Client: The target is a NUDIX hydrolase from Thermotogae: MEERVLVVDVDCLGELATRNGLLALPLDEIRERVRRFGRFVPRSDAEHDESMRQIIPYAVFKNGNEHLLMKRTKKQGEARLHDMYSIGVGGHINPEDGAYPWEAFENGFEREIREEVSVEIHSIEYLGILNDLQTAVSRVHMGIVYLAEVDFNGFNEVEKFTGEMVDLAMLYKYREKMETWSQIVLGYLLSR

The starting antibody Fv is: VH: QVQLVQSGAEVKKPGASVKVSCKASGYNFLAFDLNWVRQAPGQGLEWIGWIDAGEGETKYNEKFKGRVTMTRDTSISTAYMELSRLRSDDTAVYYCATNNSDLYPFIKYWGQGTLVTVSS VL: DIQMTQSPSSLSASVGDRVTITCKASQNVESYLAWFQQKPGKAPKALIYSGSKLASGVPSRFSGSGSGTDFTLTISSLQPEDFATYYCQQYFDYPFTFGQGTKLEIK

Co-folded model of the target and the binder:
Amino acid sequence: MEERVLVVDVDCLGELATRNGLLALPLDEIRERVRRFGRFVPRSDAEHDESMRQIIPYAVFKNGNEHLLMKRTKKQGEARLHDMYSIGVGGHINPEDGAYPWEAFENGFEREIREEVSVEIHSIEYLGILNDLQTAVSRVHMGIVYLAEVDFNGFNEVEKFTGEMVDLAMLYKYREKMETWSQIVLGYLLSR
Amino acid sequence: QVQLVQSGAEVKKPGASVKVSCKASGYNFLAFDLNWVRQAPGQGLEWIGWIDAGEGETKYNEKFKGRVTMTRDTSISTAYMELSRLRSDDTAVYYCATNNSDLYPFIKYWGQGTLVTVSS
Amino acid sequence: DIQMTQSPSSLSASVGDRVTITCKASQNVESYLAWFQQKPGKAPKALIYSGSKLASGVPSRFSGSGSGTDFTLTISSLQPEDFATYYCQQYFDYPFTFGQGTKLEIK
């Protein structure tokens, strides 16, 4: 059976879906729309339909002035490709994550973190809504971005990732090799 | 080790105002809302409202709208709740409370409480 | 406003007993329900959030269940320190509201 993913129609998102970047809009606004209008569709339908947005949690990790910088490990010789680096963990929310759309979002957020990283979480701050409206591929997603203060203990999928806690200057050095969502969030972090 | 330390007990006359303070430590005060809750003697708990400590935006329970003002001083990580035109039925312990998680926004950490007594 | 009604208003039980307290919401609050313990002269202490998730540092004898309108707090083996008043709270919609409380007395 094909994966089903949490979506909200653009008409139901309204102005939340219209501006590019990380928007520091109130969490209650997106949460209420997901509660009311969230539904699960086949991923293949969602990937090709710009009339809806796949709702994606995106967690960025910090300890004091340092942030987790991750690199996807390669089985192929593509080490210099754009977007091999990331500062965030995210993924799709599935019906199995919960009975209600926002409950599923909460549980799926925890599941995505637990699947990828071993962390002790001390706090979780909402940062905003992330839209990348530049391409047809990016316009089918909307991020809900969180910053977590953590003790980082490693990766649970060590064969897929390497990484370390680094300062903002080091993050800036790697910015152009990052996935687009990480670049947008990094811009916010540098301006704080 | 989130800590919320409140100002001391107050005795007021009907018609006066009271301002209770709540000093926060052990978390990023600016990143999370701070709530106020009261409990009249022998009674249950009643939510008064919250303040966004970073932006200063407030949300009040309609029961108190027009009599409550919530503020904060970001330089000393301190929130304030002022209740005006006090009545005898405003006698209560007033708590500040917060959570350092926007993912699960229930009221988790509580101050020690401030008794406000309104009597003539 | 969403009214939260607890049952019973009070109960007495012995150390080692299994105790259940119920909370009914006047409308669907999904899983946005927390349980608190309050001892005389003290601030409330969080026990359960999201209906069934145990707050950190809370003994595993405490558990929560339910969703929608009907919720239950269970203490599987009552201890002397569990003498307290227990409150449920919905955080689904403003204003946040609490149940009237359940006073648990230890025999």

Where do they meet?

Consultant: The site combines helical residues, notably Arg35 and the stretch from Trp102 to Glu110, with a strand running from His122 to Tyr126. Tyr100 in a loop and Tyr146 on a strand also belong to it. Binder residues carry HC or LC, for heavy or light chain, and all others are the target's. Numbering is sequential along each chain, not an antibody scheme. Every structure and outcome here is computed, and none comes from an assay.

Client: Take HC p.Leu103Thr. That CDR-H3 leucine rests against Glu106, Phe109 and Ile124. What happens?

Consultant: The swap is predicted to diminish binding sharply, and the mutant has no reliable pose. Threonine is shorter and more polar, so it probably cannot fill the hydrophobic space between helix and strand. The starting design remains the incumbent.

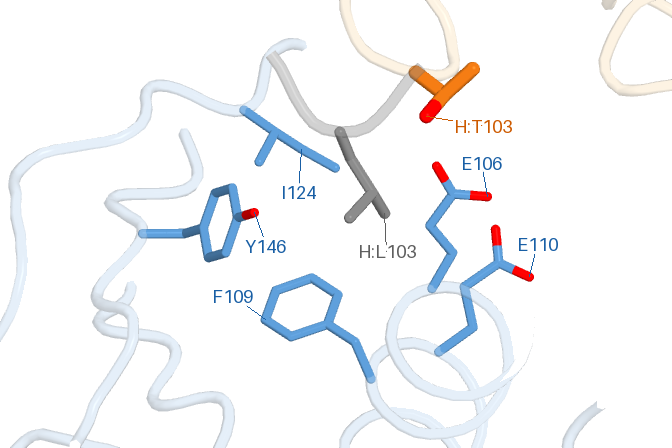
HC p.Leu103Thr superimposed on the earlier pose near Glu106, Phe109 and Ile124, with the old side chain gray, the new one orange and target residues blue. Only one of the repeated predictions is pictured each time, with dashes for its possible hydrogen bonds; the description keeps to bonds found in a majority of the models.

Client: What about HC p.Leu103Gln + LC p.Tyr32Gln? Besides that leucine, it changes a CDR-L1 tyrosine lying against Arg35 and Trp102.

Consultant: This pair is also predicted to diminish binding greatly, with no trustworthy placement. A polar amide may suit Phe109 and Ile124 poorly, but the two swaps cannot be judged separately.

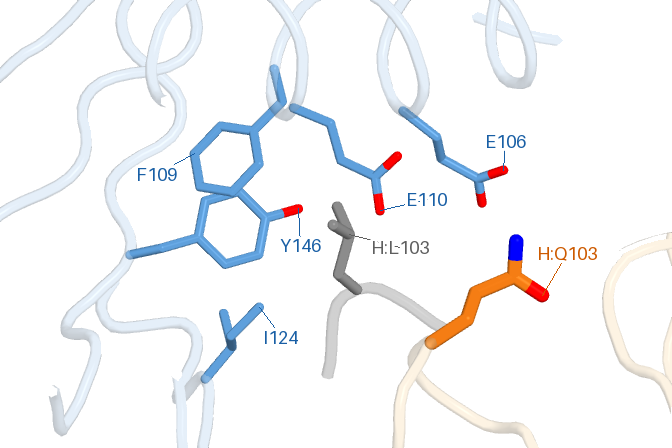
HC p.Leu103Gln superimposed on the earlier pose, with Glu106, Phe109 and Ile124.

Client: And HC p.Asp102Asn? The aspartate pairs backbone to backbone with Ile124, touches Glu125 and Tyr126, and hydrogen-bonds to the Tyr126 backbone.

Consultant: It is predicted to boost binding and becomes the incumbent. Asparagine makes the same contacts, so they do not explain the gain. Plausibly it helps to remove a negative charge beside Glu125 while keeping the shape.

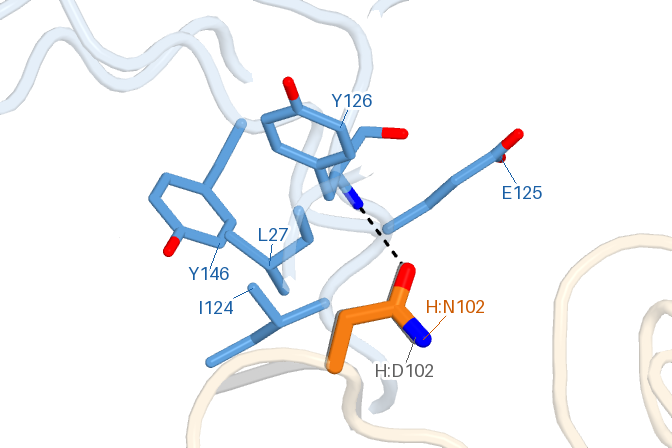
HC p.Asp102Asn beside Ile124, Glu125 and Tyr126.

Client: On that background, how does HC p.Asn100Ser + p.Leu103Thr fare? HC Asn100 touches Ser123 and bonds to the backbones of His122 and Ile124. The leucine now reaches Tyr146 too.

Consultant: The mutant is predicted to diminish binding severely, and its pose is uncertain. The threonine did comparable harm alone, so it could account for everything, leaving the serine's effect unknown.

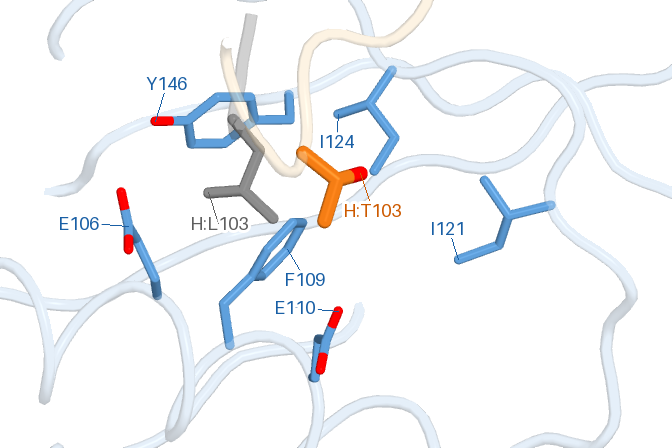
HC p.Leu103Thr superimposed on the earlier pose, with Phe109, Ile124 and Tyr146.

Client: Consider LC p.Ser31Thr + p.Tyr32Glu. The serine touches and hydrogen-bonds to Glu103, while the tyrosine leans on Arg35 and Trp102.

Consultant: Together they are predicted to boost binding, and both join HC Asn102 in the incumbent. LC Thr31 still touches Glu103 but lacks the hydrogen bond. LC Glu32 trades aromatic packing for a salt bridge to Arg35, although it sits near the like-charged Glu106. The bridge may outweigh those costs, but neither swap appears alone.

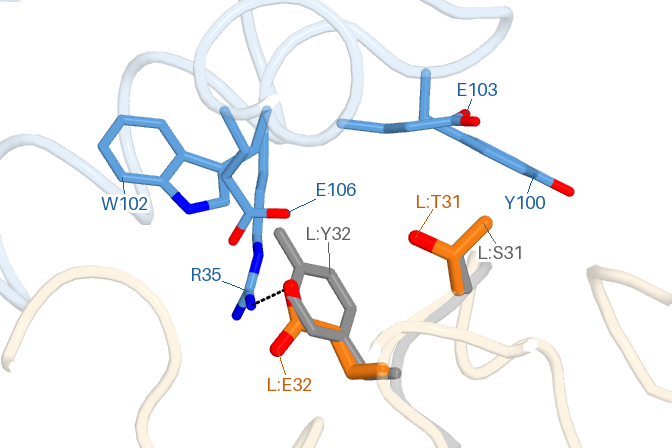
LC p.Ser31Thr + p.Tyr32Glu among Arg35, Trp102, Glu103 and Glu106.

Client: What does HC p.Asn100Ile do, given the asparagine's contacts along His122, Ser123 and Ile124?

Consultant: Predicted binding is essentially unchanged, so the incumbent stays. Isoleucine loses the bond to His122 but keeps the Ser123 packing and the backbone pairing with Ile124. That pairing needs no particular side chain, which may explain the tolerance.

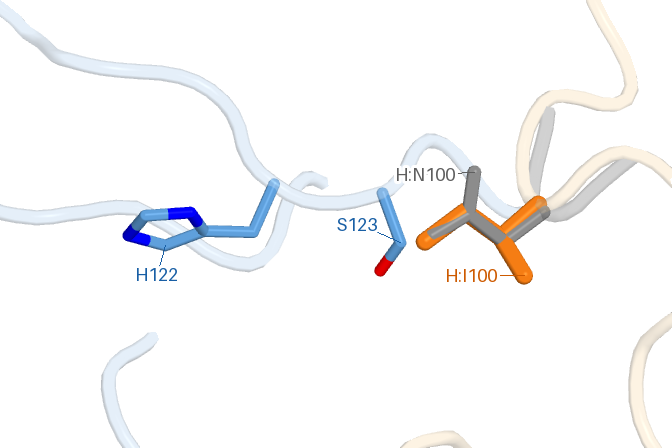
HC p.Asn100Ile next to His122 and Ser123.

Client: And HC p.Tyr104His? This CDR-H3 tyrosine lies against Glu106 and Glu110 and hydrogen-bonds to the latter.

Consultant: The prediction is about level, and the swap is not kept. Histidine retains the Glu106 contact and the bond to Glu110, while HC Leu103 takes over packing against Glu110. A smaller ring that can donate a hydrogen bond seems sufficient.

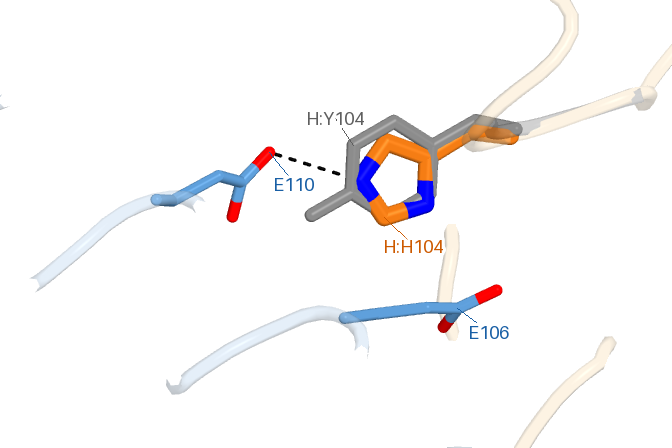
HC p.Tyr104His with Glu106 and Glu110.

Client: How about HC p.Asn100Leu + p.Leu103Glu? One residue lines the strand, and the other contacts Glu106, Phe109, Ile124 and Tyr146.

Consultant: It is predicted to diminish binding by a wide margin. HC Leu100 keeps the same contacts as isoleucine did. HC Glu103 touches and hydrogen-bonds to Tyr146, but loses the Phe109 and Ile124 packing and brings its charge close to Glu106. LC Phe92 also loses its backbone bond to Arg35. An acid in a hydrophobic spot is the likelier cause, though it is not isolated.

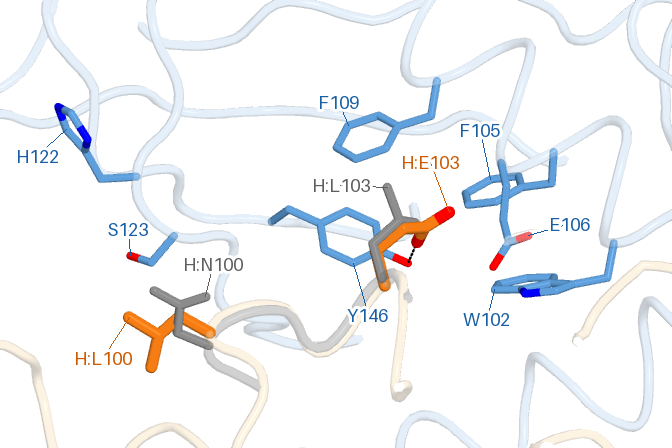
HC p.Asn100Leu + p.Leu103Glu with Glu106, Phe109, His122, Ser123 and Tyr146.

Client: What of HC p.Ala31Tyr + LC p.Ser50Arg? The CDR-H1 alanine touches Glu125, and the CDR-L2 serine only grazes Glu106.

Consultant: The combination is predicted to diminish binding steeply, despite adding contacts. HC Tyr31 keeps Glu125 and hydrogen-bonds to Arg192. LC Arg50 forms salt bridges with Glu106 and Glu110 and bonds to Asn107. However, HC Leu103 loses touch with Glu106, and LC Lys53 loses its bond to Asn107. The larger side chains may disturb an existing fit, but the contacts do not settle which is responsible.

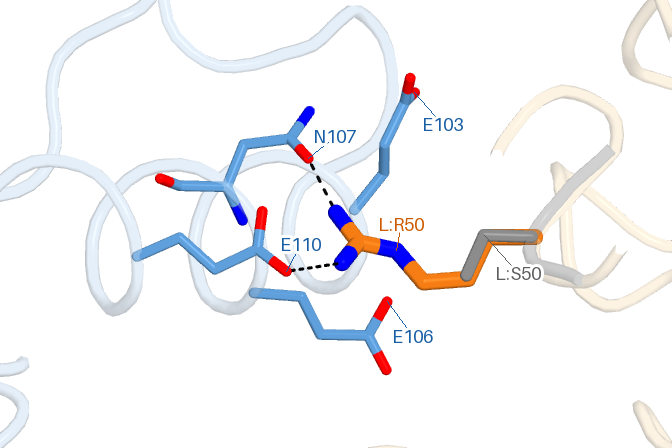
LC p.Ser50Arg near Glu106, Asn107 and Glu110.

Client: Take HC p.Asn100Ile + p.Asn102Gln. Both asparagines pair with the Ile124 backbone, and between them they cover His122 to Tyr126.

Consultant: No real change in binding is predicted, and the incumbent holds. The His122 bond goes again, while glutamine reproduces every contact of HC Asn102. That fits the idea that this position favors a neutral amide over an acid, with some freedom in length.

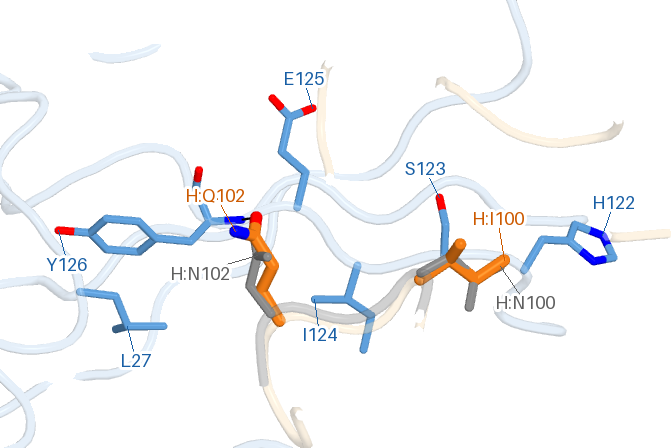
HC p.Asn100Ile + p.Asn102Gln along the strand from His122 to Tyr126.

Client: And HC p.Asn100Ile + LC p.Phe92Tyr? Alongside that same strand position, it alters a CDR-L3 phenylalanine that rests on Arg35 and bonds to it through its backbone.

Consultant: This mutant is predicted to bind about as well as the incumbent and is not adopted. Isoleucine behaves as before, and tyrosine preserves both Arg35 contacts. Its hydroxyl apparently adds little.

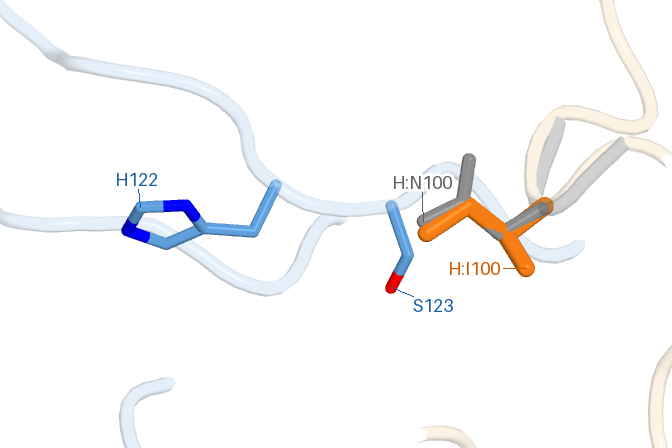
HC p.Asn100Ile by His122 and Ser123.

Client: What about LC p.Asn28Ser, where a CDR-L1 asparagine just brushes Tyr100?

Consultant: It leaves predicted binding much the same and is set aside. Serine is equally marginal against Tyr100, so the position probably contributes little.

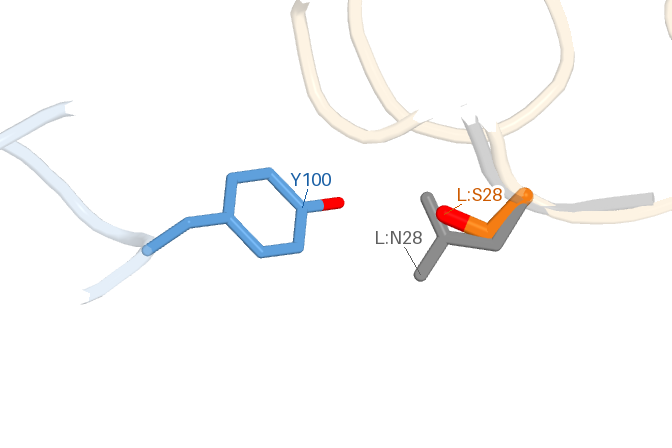
LC p.Asn28Ser near Tyr100.

Client: Consider HC p.Phe32Tyr + p.Tyr104Val. The CDR-H1 phenylalanine sits on Ile124 and Glu125, and the tyrosine engages Glu106 and Glu110.

Consultant: These swaps are predicted to diminish binding heavily, with no dependable pose. Valine cannot offer Glu110 the hydrogen bond that tyrosine and histidine both supply. The added hydroxyl at HC position 32 might also fit badly, so either could be responsible.

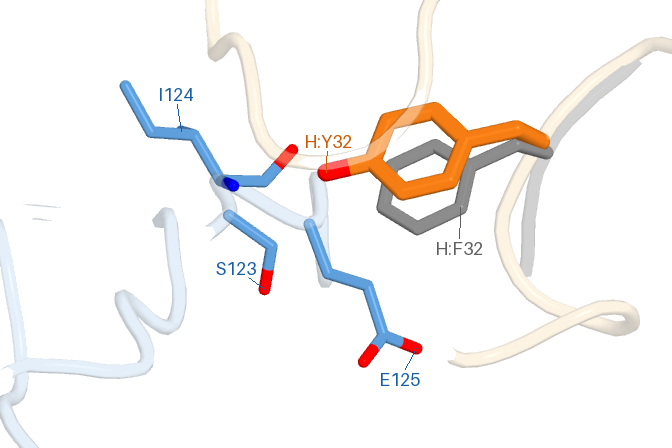
HC p.Phe32Tyr superimposed on the earlier pose, with Ser123, Ile124 and Glu125.

Client: How does HC p.Asn100Phe + LC p.Phe92Met do? The old residues contact the His122 to Ile124 stretch and Arg35, respectively.

Consultant: It is predicted to diminish binding, though less drastically. HC Phe100 keeps the Ser123 and Ile124 contacts but not the His122 bond. LC Met92 touches Arg35 without the backbone bond. New packing of HC Phe32 on Ser123 and HC Leu103 on Phe105 does not compensate. The lost ring near Arg35 or the added bulk at the strand may be the cause.

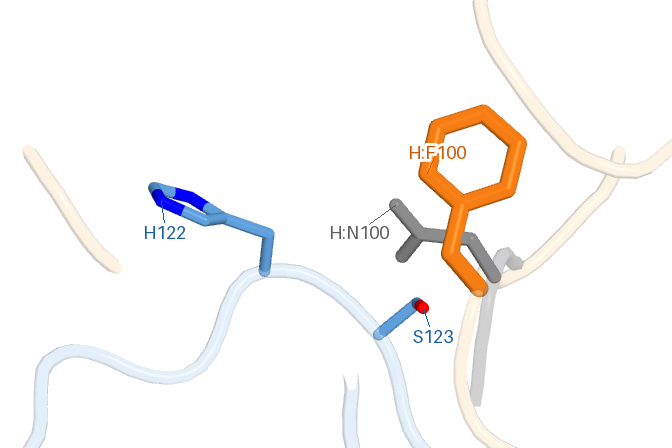
HC p.Asn100Phe against His122 and Ser123.

Client: And HC p.Ser101Asp? That CDR-H3 serine hardly reaches Ile124.

Consultant: The swap is predicted to diminish binding drastically, and the mutant cannot be placed reliably. So faint a contact does not explain this. The serine may help shape the loop, or another acid may be unwelcome near this glutamate-rich surface.

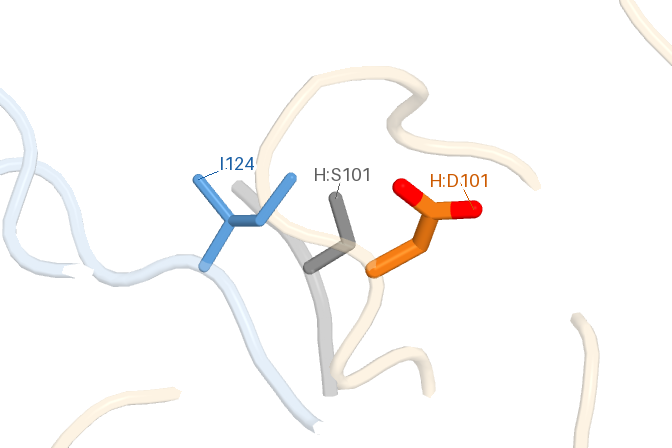
HC p.Ser101Asp superimposed on the earlier pose beside Ile124.

Client: Which design comes out best overall?

Consultant: The incumbent carrying HC p.Asp102Asn + LC p.Ser31Thr + p.Tyr32Glu. It is predicted to bind far better than the start, with a confidently modelled interface. Its sequence is: VH: QVQLVQSGAEVKKPGASVKVSCKASGYNFLAFDLNWVRQAPGQGLEWIGWIDAGEGETKYNEKFKGRVTMTRDTSISTAYMELSRLRSDDTAVYYCATNNSNLYPFIKYWGQGTLVTVSS VL: DIQMTQSPSSLSASVGDRVTITCKASQNVETELAWFQQKPGKAPKALIYSGSKLASGVPSRFSGSGSGTDFTLTISSLQPEDFATYYCQQYFDYPFTFGQGTKLEIK

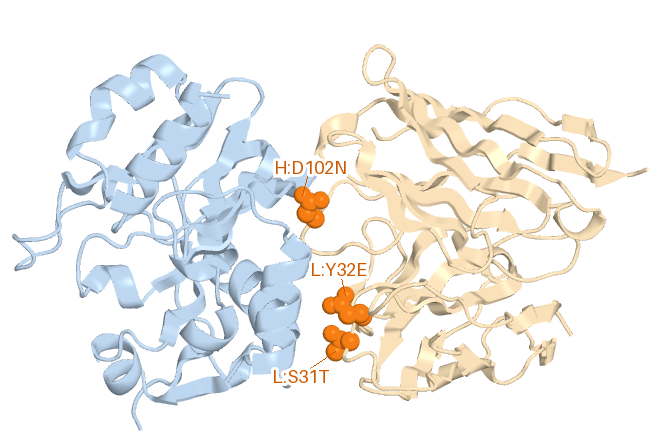
The whole final complex, with the target pale blue, the binder pale orange and side chains that differ from the start as orange spheres.

Client: What does this target want from a binder?

Consultant: The predictions favor a CDR-H3 that pairs with the strand at Ile124 and sets hydrophobic HC Leu103 against Phe109, Ile124 and Tyr146. They favor a neutral amide at HC position 102 and a hydrogen-bonding ring at HC 104 facing Glu110, while HC 100 accepts asparagine or isoleucine. Around Arg35, they favor an aromatic at LC 92 and glutamate at LC 32, the latter in company with LC Thr31. HC Phe32 on the strand and LC Lys53 at Asn107 and Glu110 are retained supports.

They disfavor polar replacements for HC Leu103, aspartate at HC 101 or 102, and enlarging HC 31 and LC 50 together. Extra contacts alone do not ensure better predicted binding.